# Side-chain changes in a minibinder against a bacterial protein-tyrosine phosphatase

The starting design was an 84-residue minibinder that laid the face of its β-strands against a mostly helical patch on a protein-tyrosine phosphatase from Gammaproteobacteria. All structures and binding effects described here were computed rather than measured.

Target sequence: MNVHPYDSLPLSNGTTLVMTPCPGTKETTISEALATLQQAGVTTVVTMNADSELSSLGVASLGDEVADKGMRWFQFPVADDEEPEADFEAAWLEHKDALLALFNGGNVIAVHCRGGTGRTGLMSAIMMLESGYSWAEAKQQIQSIRPRALTLAPHLNYLKKQYSISE

Starting binder: QLLTIPAGVILVVKINGKVYEAITTEPSEIDLEKNTARITVRIGDEEIELDAKLDQPARVKKGFVAVDVDGKEFLFLRKNVEVN

Computed backbone of the complex, before any changes:
């Protein structure tokens, strides 16, 4: 029996980030993966994949299944290995206040992309920087559980431009 | 075809790769046939007013409308855009 993998990062603000690959792609069903995350305390799922990528991964129903289990679902599409573009910016403008309220509310929030490292690490950093963490703190904590997160030039360039990080 | 955006709605403006949240201070117009736009928005304390040709054809998508004018990208949420 396969169990959906994840790693938890408890933060000083009382919230726990859960970094994980796409539910339903690690030899489990979507339902089994979400149940594992829910048992780990997850109440909110943040998806970095666009709908077209979810469809090609065979998990087009992910958002509906998250909602069916009583969890909040957010989607902030970023293309693999690329910087955030208009799809991300539109979603962020519309949904960031709700997400950040949860992030600052002591919740357990799962963030995923395909593999759970690149775009997942980028989004984790964005939430932390928006919530007052320094870049040094965010980088150190994220890389402690995903050593290869926050290493891609497009992601670092975005963070430098948007948040004036010193790298 | 003419797209209009009312005053008082939020949008994204991207300038030199940095994203800003803005609000329209007057109705804005995008003329898809003439490839022109009239846009008046405020970012913080600064007001931007443009009435010019698009740098490239507008991108009209399911969730947003993006226009490039004067080296800036204006991204309107589709729900705030009317077709006239």
């Amino acid at each position: 029996m396969n169990v959906h993998p994840y790693d938890s990062l408890p933060l000083s603000n009382g919230t726990t980030l859960v970094m994980t690959p796409c539910p339903g792609t690690k030899e489990t069903t979507i339902s089994e993966a979400l149940a594992t995350l829910q048992q780990a305390g997850v109440t909110t799922v943040v998806t970095m994949n666009a709908d077209s990528e979810l469809s090609s991964l065979g998990v087009a129903s992910l958002g509906d299944e998250v909602a069916d289990k009583g969890m909040r679902w957010f989607q902030f599409p970023v293309a693999d290995d690329e910087e955030p573009e208009a799809d991300f910016e539109a979603a962020w403008l519309e949904h960031k206040d709700a997400l950040l309220a949860l992030f600052n509310g002591g919740n357990v929030i799962a963030v995923h992309c395909r593999g759970g490292t690149g775009r997942t690490g980028l989004m984790s950093a964005i939430m932390m920087l928006e919530s007052g963490y320094s870049w040094a703190e965010a980088k150190q904590q994220i890389q402690s559980i995903r050593p290869r997160a926050l290493t891609l030039a497009p992601h670092l360039n975005y963070l430098k431009k948007q948040y004036s990080i010193s790298e | 075809q003419l797209l209009t955006i009312p005053a008082g709605v939020i949008l994204v403006v991207k300038i030199n790769g940095k994203v800003y949240e803005a609000i329209t201070t007057e109705p804005s117009e995008i003329d898809l046939e003439k490839n022109t736009a009239r846009i008046t928005v405020r970012i913080g304390d600064e007001e931007i007013e443009l009435d010019a040709k698009l740098d490239q054809p507008a991108r009209v998508k399911k969730g947003f409308v993006a226009v490039d004018v004067d080296g800036k990208e204006f991204l309107f949420l589709r729900k705030n855009v009317e077709v006239n």

The binder's Ile10, Val12, Glu21 and Leu77 gathered around the target's Leu93, while Phe64 and Leu75 covered target Ala86 and Ala90. Binder Val19 rested against target Glu89 and made a backbone hydrogen bond to Gln162. Salt bridges joined binder Glu21 to target Lys96 and binder Lys79 to target Glu94. Each candidate was made from the best design so far, the incumbent, and compared with it.

## Leucine 77 to phenylalanine

Taken alone, this change was predicted to loosen binding greatly. Leu77, on binder strand 9, had fitted against target Ala90 and Leu93, and with phenylalanine there the binder could not be placed reliably. The rigid ring was probably too bulky for that space, and leucine stayed.

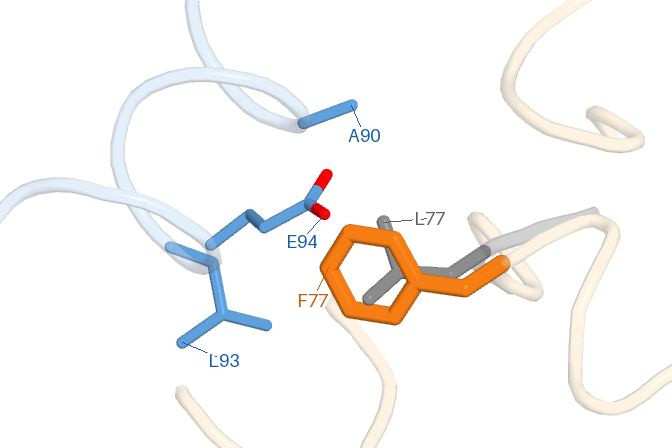
Leucine 77 to phenylalanine, with the old side chain gray, the new one orange, and target Ala90, Leu93 and Glu94 blue. Throughout, dashed lines are the polar contacts of just the one model drawn; the text goes by what most predictions agree on, which may be fewer bonds.

## Lysine 79 to serine

The computed verdict on serine at this loop position was much worse binding. The binder's lysine had paired with target Glu94, and the candidate had no dependable docking arrangement. Losing both reach and positive charge beside an acidic residue may explain the drop.

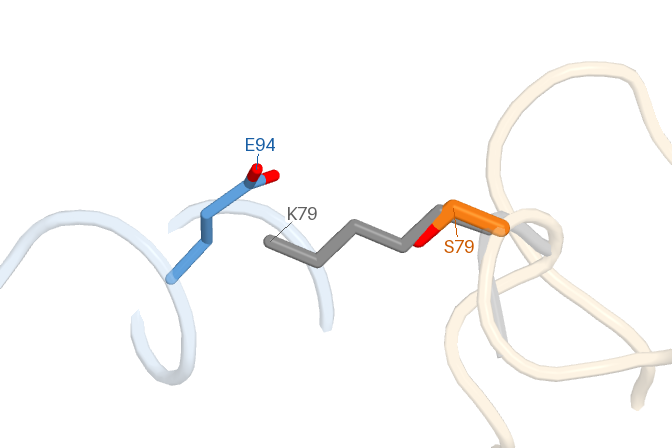
Lysine 79 to serine near target Glu94, with the candidate laid onto the earlier design's pose.

## Valine 19 to tyrosine

Predicted affinity after this change stood far above the incumbent's. On binder strand 3, valine had lain against target Glu89. Tyrosine kept that contact and the backbone hydrogen bond to Gln162, and also reached target Glu85 and Tyr158, although binder Leu75 lost touch with Ala90.

A ring tipped with a hydroxyl plausibly suited this partly polar surface, covering more of it while remaining compatible with water. Tyr19 was carried forward.

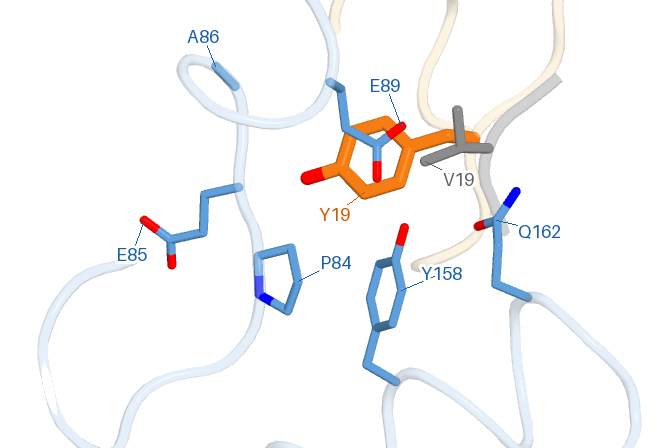
Valine 19 to tyrosine among target Pro84, Glu85, Ala86, Glu89, Tyr158 and Gln162.

## Phenylalanine 64 to aspartate

This candidate was modelled as binding far less strongly than the incumbent. From binder strand 8, Phe64 had covered target Ala86, Asp87 and Ala90; with aspartate, no convincing complex emerged. The change removed a broad nonpolar surface and brought a negative charge near Asp87, and either could have hurt.

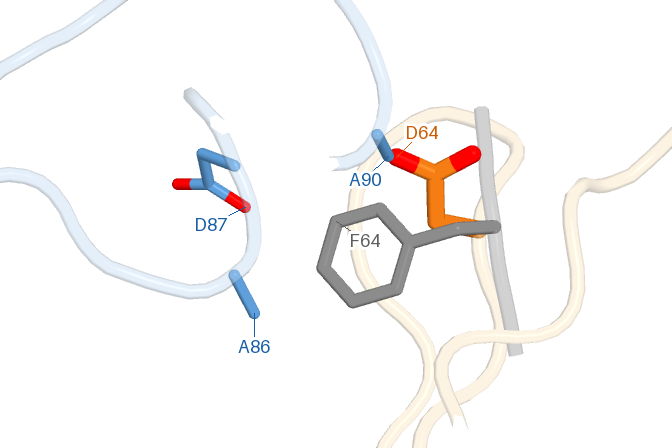
Phenylalanine 64 to aspartate, overlaid on the earlier pose beside target Ala86, Asp87 and Ala90.

## Valine 12 to leucine

On its own, leucine here was expected to give about the same binding as the incumbent. This strand 2 residue kept its contact with target Leu93 and extended to Glu89. Elsewhere, binder Lys18 met target Gln162 and binder Leu75 met Glu89 and Ala90, while Tyr19 parted from target Tyr158. The added contacts brought no clear advantage, so valine remained.

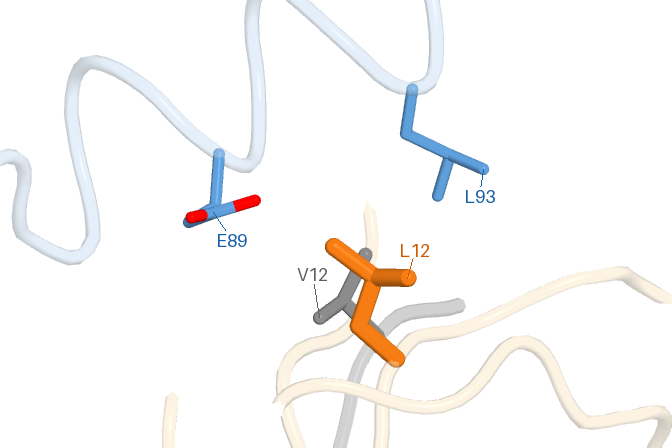
Valine 12 to leucine beside target Glu89 and Leu93.

## Glycine 17 to tyrosine

The verdict for tyrosine in this binder loop was weaker predicted binding. Glycine had only grazed target Lys161, whereas tyrosine lay against it, so the contacts did not explain the loss. Glycine can adopt backbone angles that strain other residues, and the loop may have needed that freedom. The change was dropped.

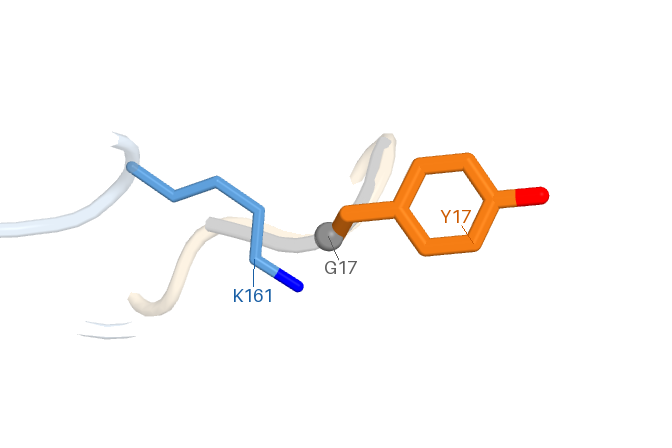
Glycine 17 to tyrosine next to target Lys161.

## Lysine 62 to asparagine

Computed affinity fell far below the incumbent's with this change. Lys62 sat in a binder loop and had no persistent contact with the target, yet its replacement left the binder's placement uncertain. Direct contacts offered no explanation, though a role in loop shape or longer-range attraction to the acidic site was possible.

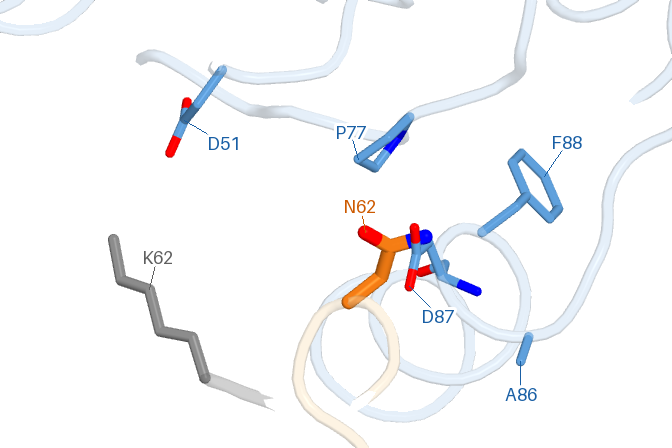
Lysine 62 to asparagine, superimposed on the earlier pose, with target Asp51, Pro77, Ala86, Asp87 and Phe88.

## Leucine 75 to glutamate

The glutamate candidate was predicted to hold the target much less strongly. Leu75, on binder strand 9, had rested on target Ala86, and no trustworthy bound arrangement was found after the change. A carboxylate would be a poor partner for alanine's methyl group, particularly with target Glu85 and Glu89 nearby.

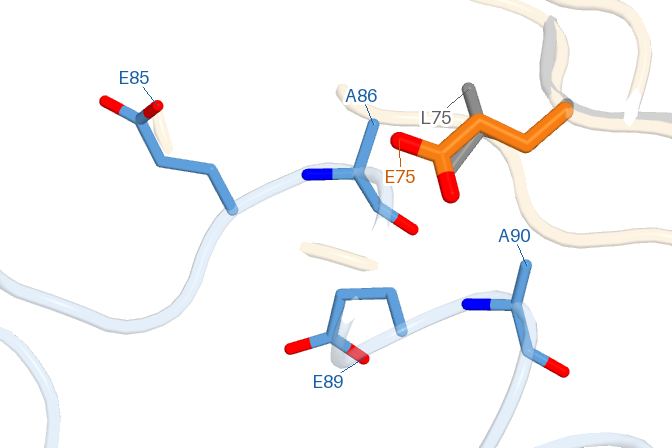
Leucine 75 to glutamate, laid onto the earlier pose near target Glu85, Ala86, Glu89 and Ala90.

## Glutamate 21 to asparagine

By itself, this change left modelled binding about as tight as before. Glu21, on binder strand 3, had leaned on target Leu93 and formed a salt bridge with Lys96; the shorter asparagine only brushed them.

Binder Gly17 gained a backbone hydrogen bond to target Lys161, and binder Lys61 a salt bridge to Asp87, while the binder's Tyr19 and Lys79 let go of Tyr158 and Glu94, respectively. Gains and losses may have balanced, and Glu21 was retained.

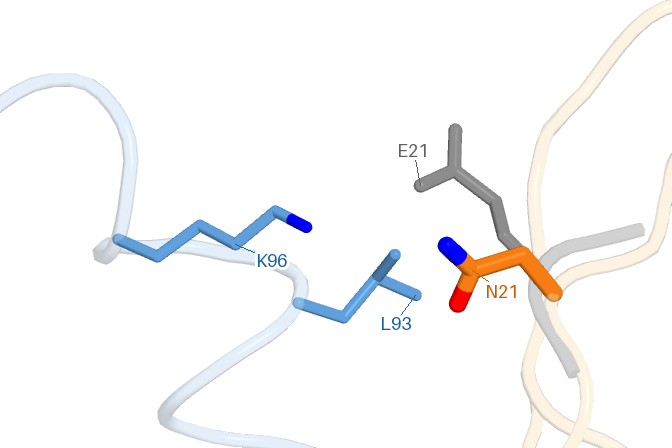
Glutamate 21 to asparagine beside target Leu93 and Lys96.

## Leucine 75 to phenylalanine

The predicted verdict on this strand 9 change was a large loss of binding. Phenylalanine touched target Ala86 just as leucine had, and binder Val12 gained contact with target Glu89, so the contacts alone did not account for it. Perhaps the ring fitted awkwardly where the strand passed close to the helix.

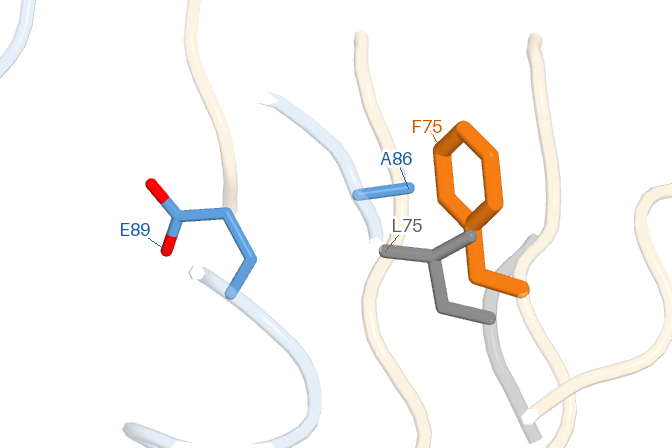
Leucine 75 to phenylalanine with target Ala86 and Glu89.

## Glutamate 21 to arginine

Expected affinity after this charge reversal stood roughly level with the incumbent's. The binder's arginine still lay against target Leu93, but the salt bridge to Lys96 was gone. Together with the asparagine candidate, this suggested that the bridge contributed little overall, as is common for ion pairs exposed to water. The incumbent stayed.

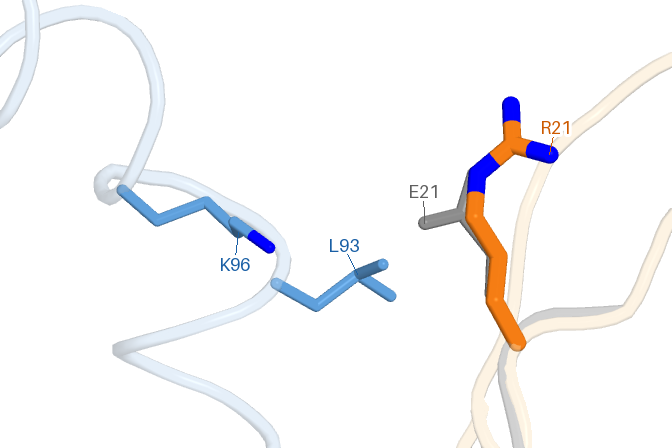
Glutamate 21 to arginine near target Leu93 and Lys96.

## Leucine 11 to tryptophan

This candidate was computed to bind about as strongly as the incumbent. Both side chains merely skimmed target Leu93 from binder strand 2, and binder Glu21 lost its own contact with that residue. The extra bulk apparently found nothing useful to cover, and it was not kept.

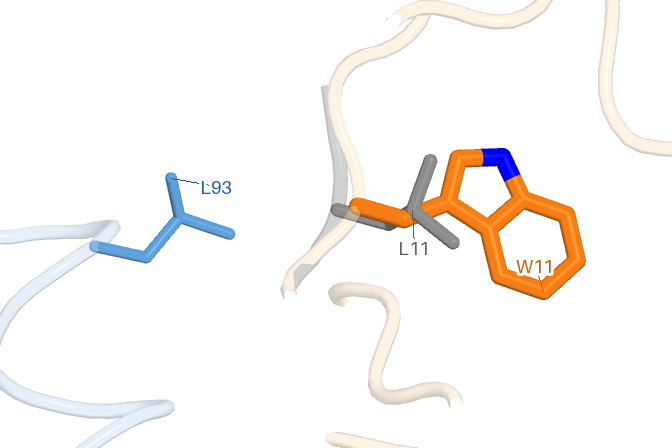
Leucine 11 to tryptophan with target Leu93.

## Phenylalanine 64 to lysine

Taken alone, lysine here was predicted to make binding far looser. It touched target Ala86, Asp87 and Ala90 as the ring had and added a salt bridge to Asp87, while binder Gly17 gained a backbone hydrogen bond to target Lys161. Since both charges had now fared badly at position 64, nonpolar cover over the alanines probably mattered more than pairing with the aspartate.

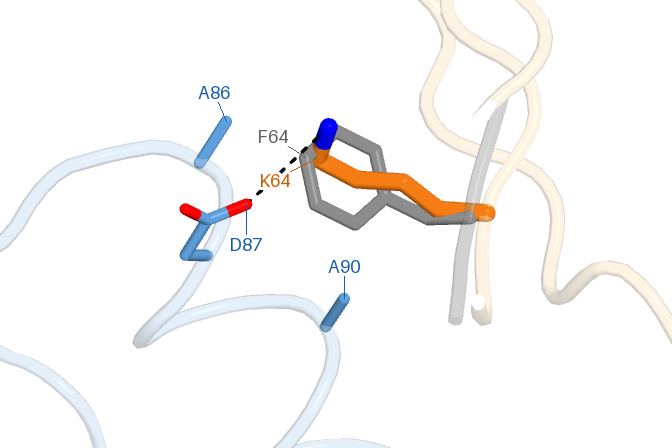
Phenylalanine 64 to lysine against target Ala86, Asp87 and Ala90.

## Lysine 79 to tyrosine

The modelled verdict for tyrosine in this binder loop was sharply worsened binding. Where lysine had bridged to target Glu94, the candidate gave no reliable complex. Neither a small nor a large neutral residue had substituted for it, which pointed toward charge or flexible reach. The bridge itself was unlikely to be the whole story, because it had vanished in the Asn21 candidate at little apparent cost.

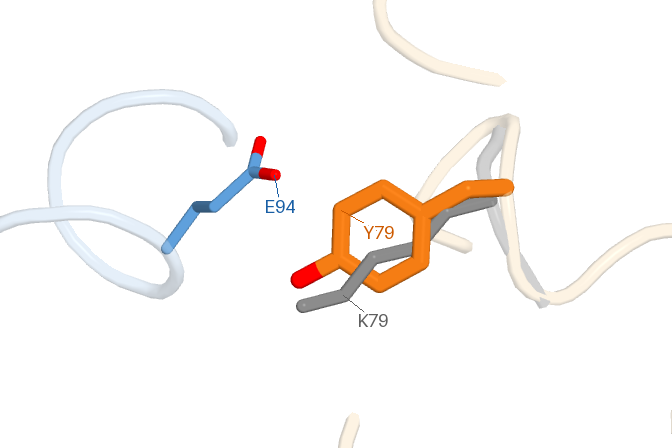
Lysine 79 to tyrosine, overlaid on the earlier pose beside target Glu94.

## Isoleucine 10 to lysine

Predicted affinity after this strand 2 change stood above the incumbent's. Lysine preserved isoleucine's contact with target Leu93, presumably through its hydrocarbon stem. Binder Val12 gained contact with target Glu89, Gly17 a backbone hydrogen bond to target Lys161, and Lys61 a salt bridge to target Asp87. The binder's Tyr19 and Lys79 lost Tyr158 and Glu94, respectively.

Much the same rearrangement had accompanied Asn21 without benefit, so the gain may instead have come from added positive charge near an acidic surface, although Lys10 formed no salt bridge itself. It was carried forward with Tyr19.

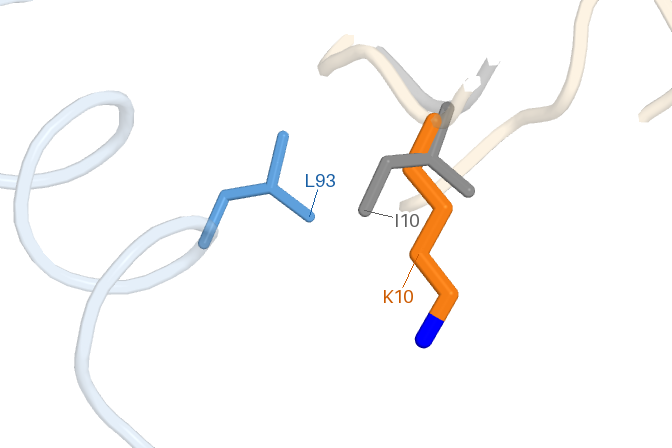
Isoleucine 10 to lysine beside target Leu93.

## Leucine 75 to isoleucine

The isoleucine candidate was modelled as binding more strongly than the incumbent. The residue still met target Ala86 from binder strand 9. Binder Tyr19 regained target Tyr158 while leaving Glu85, Lys79 recovered its bridge to target Glu94, and the polar links from binder Gly17 and Lys61 disappeared.

Isoleucine matches leucine in size but branches nearer the backbone and favors β-strands. Given the glutamate and phenylalanine results, this position seemed to prefer a medium-sized aliphatic group. Ile75 was kept.

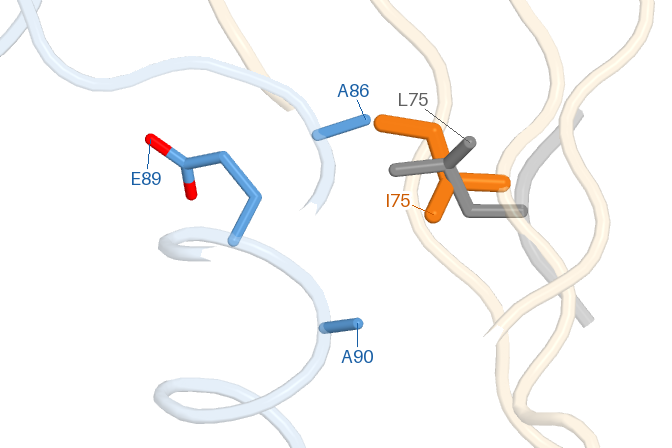
Leucine 75 to isoleucine with target Ala86, Glu89 and Ala90.

## What this target asks of a binder

The best design of the series combined valine 19 to tyrosine, isoleucine 10 to lysine and leucine 75 to isoleucine. Its predicted binding was far better than the starting design's, and its interface was modelled with confidence.

Final binder: QLLTIPAGVKLVVKINGKYYEAITTEPSEIDLEKNTARITVRIGDEEIELDAKLDQPARVKKGFVAVDVDGKEFIFLRKNVEVN

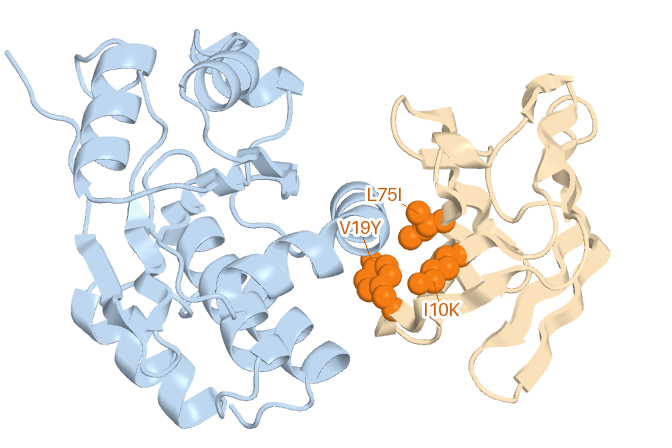
The whole final complex, with the target pale blue, the binder pale orange and the side chains that differ from the start as orange spheres.

The predictions favored well-fitted nonpolar cover over the target's Ala86, Ala90 and Leu93, supplied by the binder's aromatic Phe64 and aliphatic Ile75 and Leu77. Beside that core, they favored tyrosine at binder position 19, reaching target Glu89, Tyr158 and Gln162, and lysines at binder positions 10, 62 and 79, consistent with the site's acidity. Binder positions 11, 12 and 21 tolerated the changes tried without clear gain.

The binder changes to avoid, by these predictions, were a charge at 64, an acid at 75, phenylalanine at 75 or 77, tyrosine in place of Gly17, and neutral replacements for Lys62 or Lys79. Extra contacts alone were a poor guide to computed affinity, and the shape and charge of each side chain appeared to count for more.